Side-chain edits to a minibinder against a MarR-type helix-turn-helix protein

The starting design is a helical minibinder of 75 residues, modelled with its third helix lying across its target, an HTH marR-type domain-containing protein from Cellvibrionales.

Target sequence: MARTNKRAKDNITEEAFQKLLDSPPPASLLPLTLNAFYWVDDSLQNLLKKNGWPNITRLQSQVLTCIDYGLIRTADIARHGGVSRQVVNRSVNELVNLGFLELTPDPDDKRAKVIEPTEEGKRIVLCALESLNEIEKVLAERIGADKLKLLRDILEMPRGAPLE

Starting design: SEEAFQIAKAFFGKAKNKFEFEELIEGFSPEAKRLLRKAYRHYRHSLIAYGEEREEALEELKDTLEELAEVLERE

Modelled complex:
């Protein structure tokens, strides 16, 4: 009995392993969503370069995106991105040095500063927005407009709090 | 609240970017514009947030829209 049970268990494990080799499972959502993000971001960087903009890091691009979406304080950007305030401050300063951002007094609290785009910062953000529209147009041509709309609709659905 | 989000989406959703938003609000008083810009920030923030962060953005949006309504009634 013990030898038969061990052999049966070993056989099940061997069959499961062989099944995986013959028909591997699809990739999980984590690498799938990362690959989609990288593809979009790579496309965006290529289009920005084509329009004469300097290369910016992914963190710098994410900071600009956060500001465009109304996160105008380093603490809020840091919380949103899951990174330290120190890391965000460095990227903001780099973008200030590139001429894309400036720090201005908070109209609601004169002792605080908020991050705002310069005129040049507004121009790169507008170019990025136009590029993202073009990227989505090309993606719709490649995979079908109905499928892209469905993907957007699914991604916009509420997912609730992260699991604990 | 989700109700505040739907109200903001109905009004602000016409603007694809900050430039179009500024054109949309050009005719409002300076006080109304300040509140409209604050509401727009919170609305935009909610588009890229989830969980507690999103709920906080929506509560700020609701409070801002309520203050805006009071200003518009006086003007």
């Amino acid at each position: 009995m013990a030898r038969t049970n061990k052999r049966a268990k070993d056989n099940i494990t061997e069959e499961a392993f062989q099944k995986l080799l013959d028909s591997p499972p699809p990739a999980s959502l984590l690498p799938l969503t990362l690959n989609a993000f990288y593809w979009v971001d790579d496309s965006l960087q290529n289009l920005l370069k084509k329009n004469g903009w300097p290369n910016i890091t992914r963190l710098q691009s994410q900071v600009l995106t956060c500001i465009d979406y109304g996160l105008i304080r380093t603490a809020d950007i840091a919380r949103h991105g899951g990174v330290s305030r120190q890391v965000v401050n460095r990227s903001v300063n780099e973008l200030v040095n590139l001429g894309f951002l400036e720090l201005t007094p908070d109209p609601d609290d004169k002792r605080a500063k908020v991050i705002e785009p310069t005129e040049e910062g507004k121009r790169i953000v507008l170019c990025a927005l136009e590029s993202l529209n073009e990227i989505e147009k090309v993606l719709a041509e490649r995979i079908g407009a109905d499928k892209l709309k469905l993907l957007r609709d699914i991604l916009e659905m509420p997912r609730g709090a992260p699991l604990e | 609240s989700e109700e505040a989000f739907q109200i903001a989406k109905a009004f602000f959703g016409k603007a694809k970017n900050k430039f179009e938003f500024e054109e949309l609000i050009e005719g409002f008083s300076p006080e109304a514009k300040r509140l409209l810009r604050k509401a727009y920030r919170h609305y935009r923030h909610s588009l890229i947030a989830y969980g507690e962060e999103r709920e906080e953005a929506l509560e700020e949006l609701k409070d801002t829209l309520e203050e805006l309504a009071e200003v518009l009634e006086r003007e």

The binder's third helix meets the target's Asp68 to Ile72 stretch, His80 and Asp108. Its second helix touches target Leu126, and its fourth reaches target Arg79 and His80. All structures are computed, and every verdict on binding comes from a prediction about the interface, not a measurement. Each round edits the best design so far, called the template.

In the first round, E53T reduces predicted affinity. The binder's Glu53, on the fourth helix, hydrogen-bonds to target His80 and rests against it, whereas threonine only brushes target Arg79. The shorter side chain probably cannot reach the histidine.

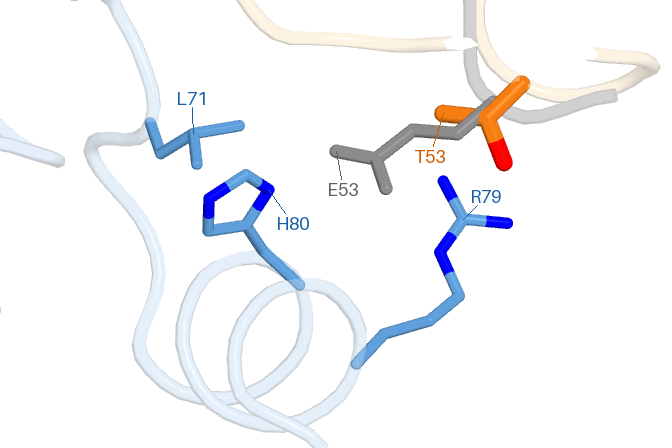
E53T near target Leu71, Arg79 and His80, with the old side chain in gray, the new one in orange and target residues in blue. In every panel, a dashed line is a polar contact in that particular model; the text follows the consensus of the predictions, so the two can differ.

I48Q leaves the design a much weaker binder in the prediction. Ile48, on the binder's third helix, lies against target Tyr69 and His80, and with glutamine no reliable complex emerges. A polar amide is presumably a poor substitute for hydrocarbon against these two rings.

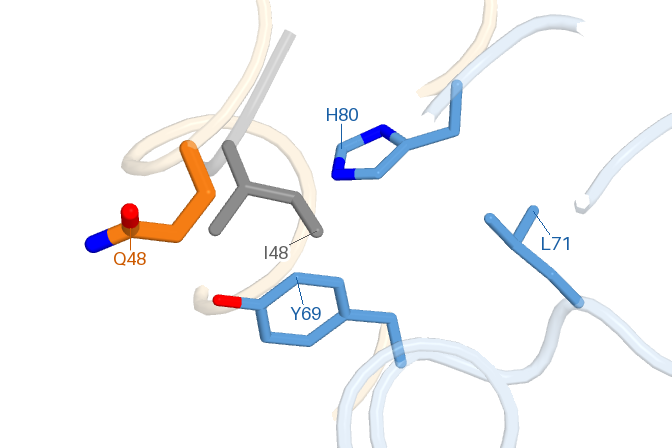
I48Q with target Tyr69, Leu71 and His80.

R34K/R44V is predicted to be strongly detrimental to binding. Both binder arginines belong to the third helix. Arg34 forms a salt bridge with target Asp108, while Arg44 pairs with target Asp68, hydrogen-bonds to its backbone and leans on Tyr69. The variant's placement is uncertain, and this round cannot apportion the loss.

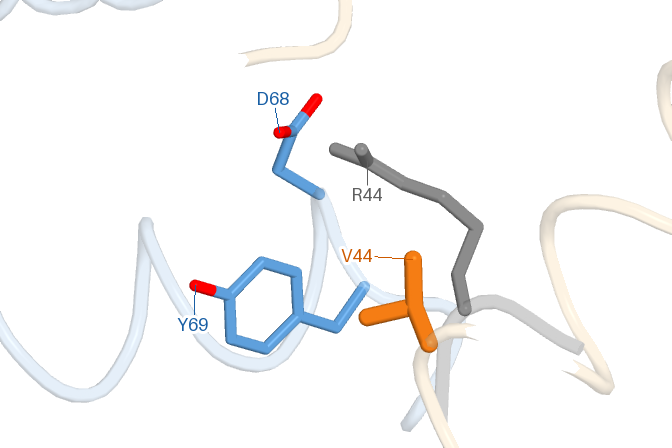
R44V with target Asp68 and Tyr69.

The Y50I form is expected to grip the target about as tightly as the template. Either side chain at this binder loop position touches target Pro162, suggesting that the contact needs no aromatic ring. The template keeps its tyrosine.

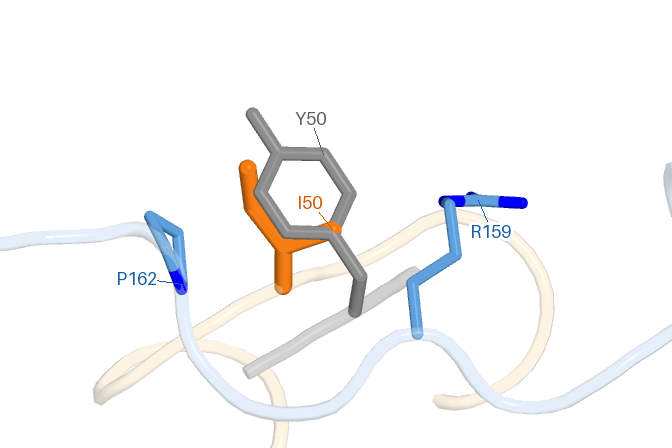
Y50I with target Arg159 and Pro162.

I48V/E53A is likely a setback for binding. Valine shortens the side chain that meets target Tyr69 and His80, and alanine removes the carboxylate that hydrogen-bonds to His80. Either could matter, but the modelled complex is too uncertain to show which contacts survive.

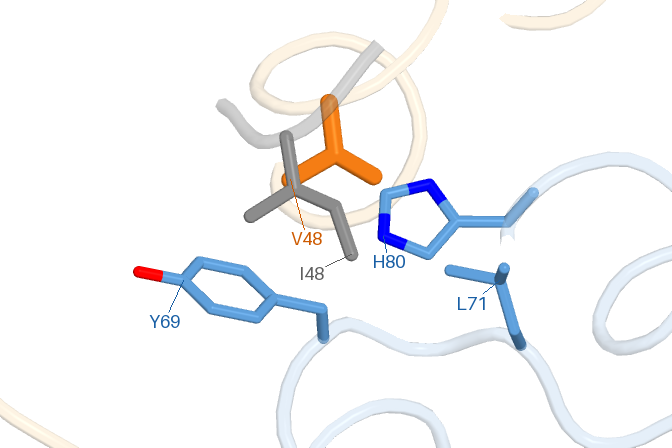
I48V with target Tyr69, Leu71 and His80.

Predicted affinity also falls after N17H/E53N, again without a dependable structure. The binder's Asn17, in a loop, only grazes target Leu129 in the template. Asparagine at position 53 is shorter than glutamate and uncharged, so poorer contact with target His80 is plausible, although the histidine edit may contribute.

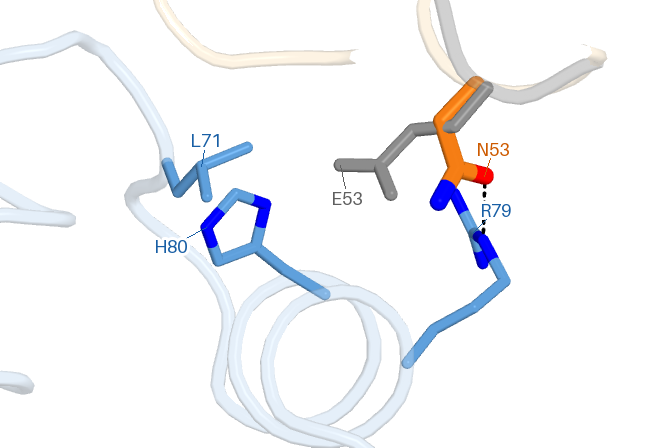
E53N with target Leu71, Arg79 and His80.

R41K leaves the design a weaker binder by prediction, with no trustworthy placement. Arg41, on the binder's third helix, lies over target Gly70 and Ile72. Since lysine preserves the charge, the loss may reflect arginine's greater reach or its flat guanidinium group.

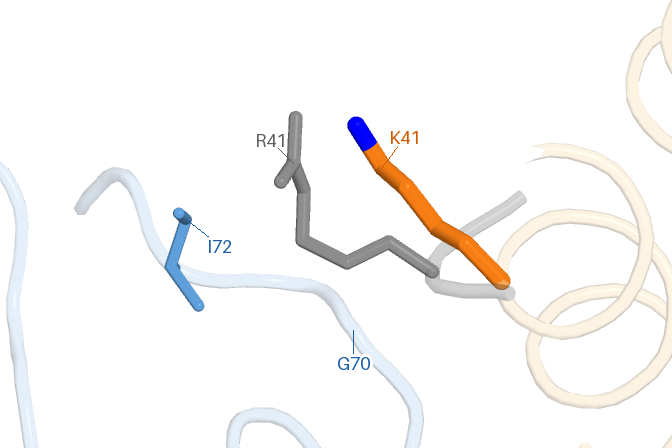
R41K with target Gly70 and Ile72.

F21A/K38R is predicted to benefit binding, and the pair enters the template. Position 21, on the binder's second helix, makes no lasting target contact as either residue. On the third helix, Lys38 scarcely reaches target Asp108, but Arg38 forms a salt bridge with it. The binder's Arg41 now pairs with Asp108 too, and its Arg34 settles against target Pro107. This arginine cluster is an attractive explanation, though an indirect effect of Ala21 cannot be excluded.

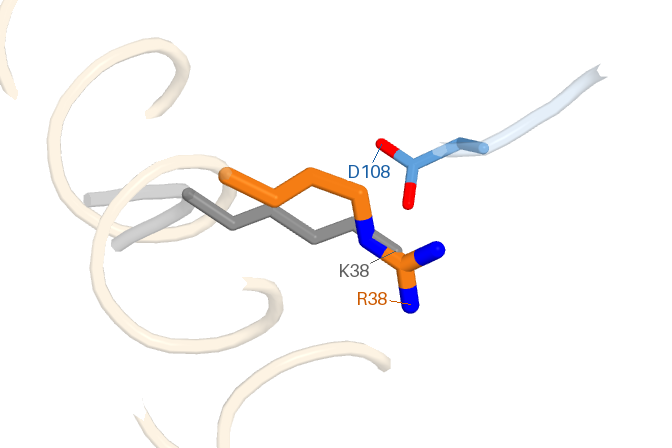
K38R with target Asp108.

The R38G form is expected to grip far less tightly than this new template. The salt bridge from position 38 disappears, along with those recently gained contacts of the binder's Arg41 and Arg34. The three arginines appear to support one another, and glycine may also loosen the helix that carries them.

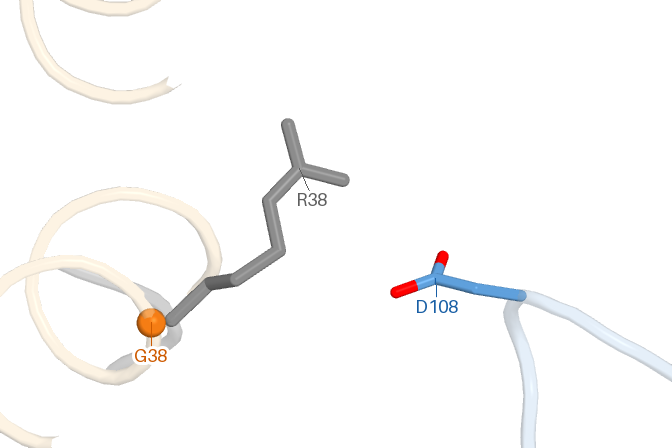
R38G with target Asp108.

R34M is likely a large setback for binding. Methionine gives up the arginine's salt bridge to target Asp108 and its contact with Pro107, keeping only a glancing touch on the aspartate. The binder's Arg41 also ends up near target Arg73, a like charge. A long but neutral side chain seems insufficient here.

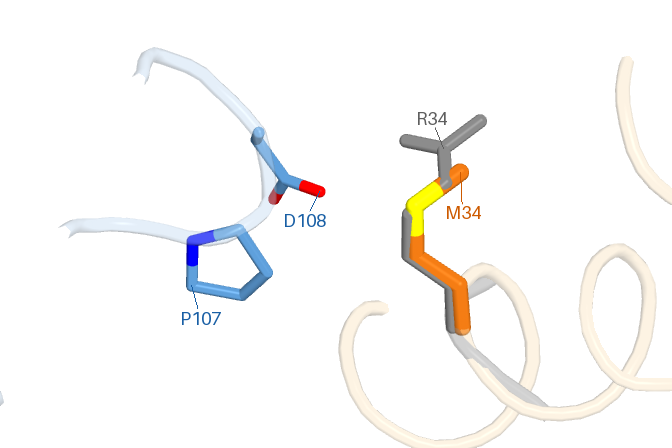
R34M with target Pro107 and Asp108.

Predicted affinity is essentially unchanged after E56D. On the binder's fourth helix, aspartate keeps the glutamate's salt bridge to target Arg79, and the binder's Glu53 gains a contact with that arginine. The shorter acid appears to serve equally well, but is not carried forward.

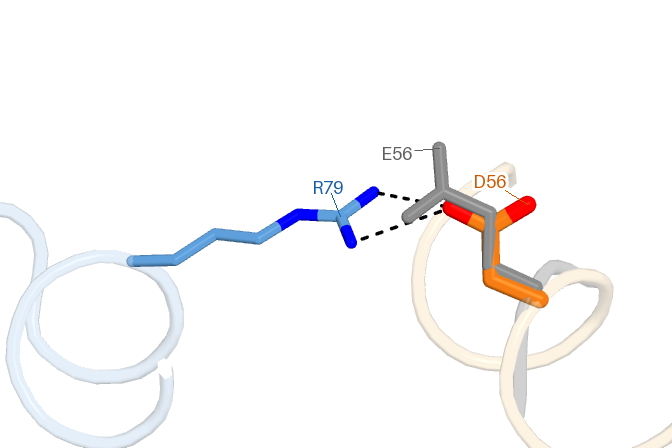
E56D with target Arg79.

F19W/R44E leaves the design a far weaker binder in the model, with no convincing complex. In the template, the binder's Phe19 sits on the second helix against target Pro117, Lys122 and Leu126, and tryptophan enlarges that ring. Glutamate at position 44 would face target Asp68 with a like charge in place of a salt bridge. Repulsion is a reasonable suspicion, but the edits are not separated here.

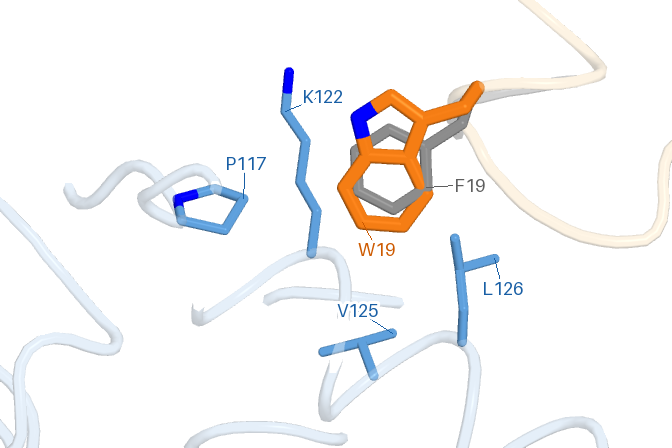
F19W with target Pro117, Lys122, Val125 and Leu126.

R34K/E53N is expected to harm binding severely, and its position on the target is unresolved. The edits disturb two separate sites, target Pro107 and Asp108 at one and His80 at the other. Both rounds containing R34K fare very poorly, hinting that charge alone is not enough at position 34, though each includes a second edit.

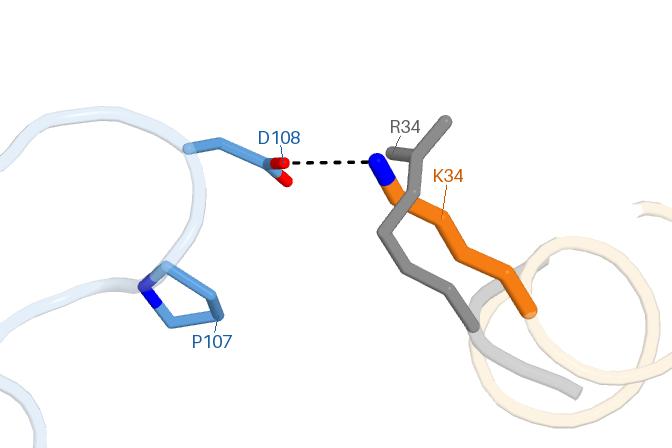
R34K with target Pro107 and Asp108.

The N17T form is predicted to grip much less tightly. The binder's Asn17 rests on target Leu129 in the current template, while threonine hardly meets it. The binder's Phe19 also loses target Lys122 and Leu126, and its Arg34 loses Pro107. These wider losses suggest that the branched threonine alters the loop and shifts how the binder sits.

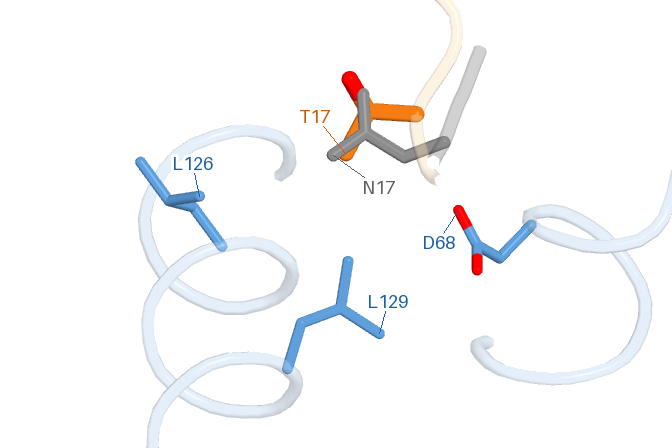
N17T with target Asp68, Leu126 and Leu129.

R44V, now alone, is likely a major setback for binding and yields no credible arrangement of the two proteins. Valine cannot form the arginine's salt bridge with target Asp68 and offers less length to lay along Tyr69. Losing Arg44 could therefore account for much of the decline in both earlier pairs that replace it.

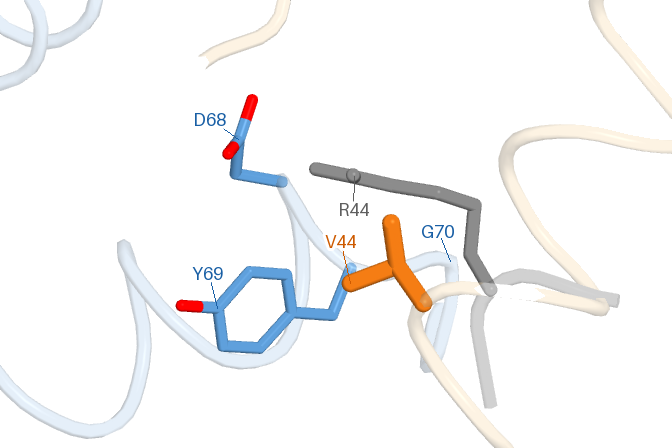
R44V with target Asp68, Tyr69 and Gly70.

Predicted affinity stays about the same after L47Q/E56M, and the template stands. On the binder's third helix, glutamine retains little of the leucine's contact with target Tyr69, while methionine at position 56 abandons the salt bridge to target Arg79. The binder's Phe19 gains target Val125. Unless the changes offset each other, both weakened contacts seem peripheral.

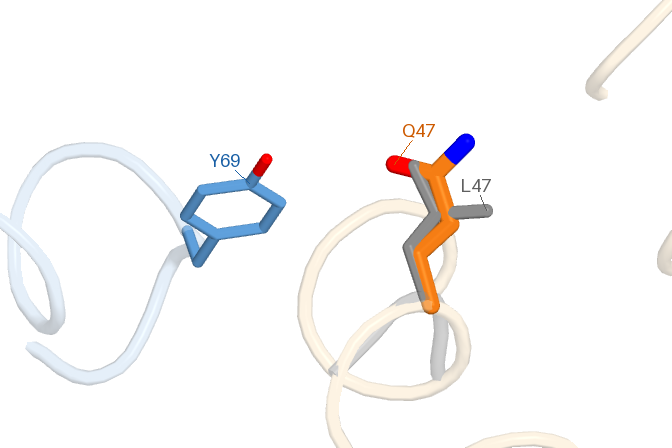
L47Q with target Tyr69.

K18R leaves the design a stronger binder in the prediction and joins the template. On the binder's second helix, arginine preserves the lysine's salt bridge to target Glu116 and adds contact with Pro117, while the neighbouring Phe19 reaches target Val125. The larger group probably helps by covering more surface without sacrificing charge.

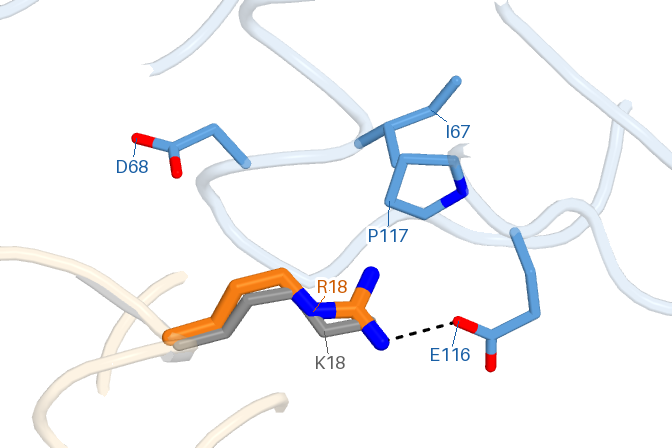
K18R with target Ile67, Asp68, Glu116 and Pro117.

R34Y/I48M is predicted to be highly detrimental to binding. Tyrosine still touches target Pro107, but offers Asp108 a hydrogen bond instead of a salt bridge, and the binder's Arg41 loses its own bridge to Asp108. Methionine keeps the isoleucine's contacts with target Tyr69 and His80. The weakened charge cluster is the likelier cause, although methionine is not tested alone.

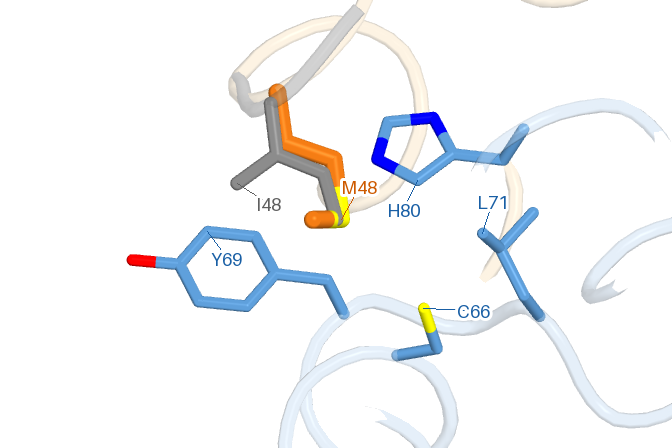
I48M with target Cys66, Tyr69, Leu71 and His80.

The F19W form is expected to grip the target more tightly, and becomes the template. Tryptophan meets the same target residues as phenylalanine, namely Pro117, Lys122, Val125 and Leu126, so the contacts alone do not explain the gain. Its broader ring may cover them more fully. The result also points to R44E as the liability in the earlier pair, although that template lacked Arg18.

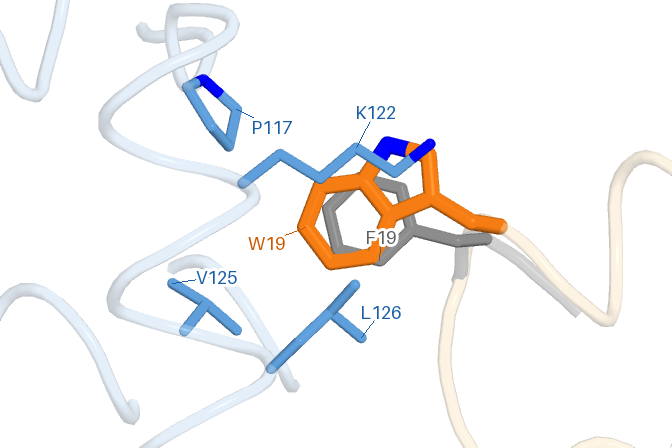
F19W with target Pro117, Lys122, Val125 and Leu126.

This last template is the best design overall, carrying K18R/F19W/F21A/K38R. Its interface is modelled with confidence, and its predicted binding is far better than that of the starting design.

Final design: SEEAFQIAKAFFGKAKNRWEAEELIEGFSPEAKRLLRRAYRHYRHSLIAYGEEREEALEELKDTLEELAEVLERE

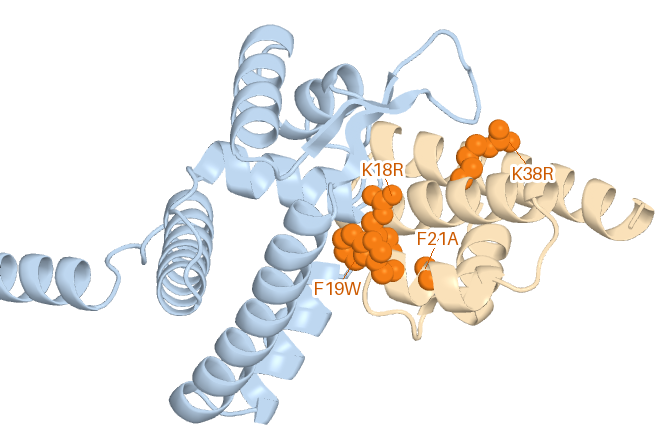
The final complex, with the target in pale blue, the binder in pale orange and the side chains that differ from the start as orange spheres.

Against this target, the predictions favor arginines along the binder's third helix, at positions 34, 38 and 41 around target Asp108 and at position 44 against target Asp68 and Tyr69. They also favor isoleucine at binder position 48, on target Tyr69 and His80, and glutamate at 53 to reach His80. The binder's His45, never varied, adds a backbone hydrogen bond to target Tyr69. At the second helix, the preference is for arginine at 18 beside target Glu116 and tryptophan at 19 on the patch from Pro117 to Leu126, with the loop's Asn17 retained. Binder positions 47, 50 and 56 appear more tolerant. The predictions argue against neutralising the arginines or exchanging them for lysine, placing an acid opposite target Asp68, shortening binder position 53, and putting glutamine at 48 or threonine at 17.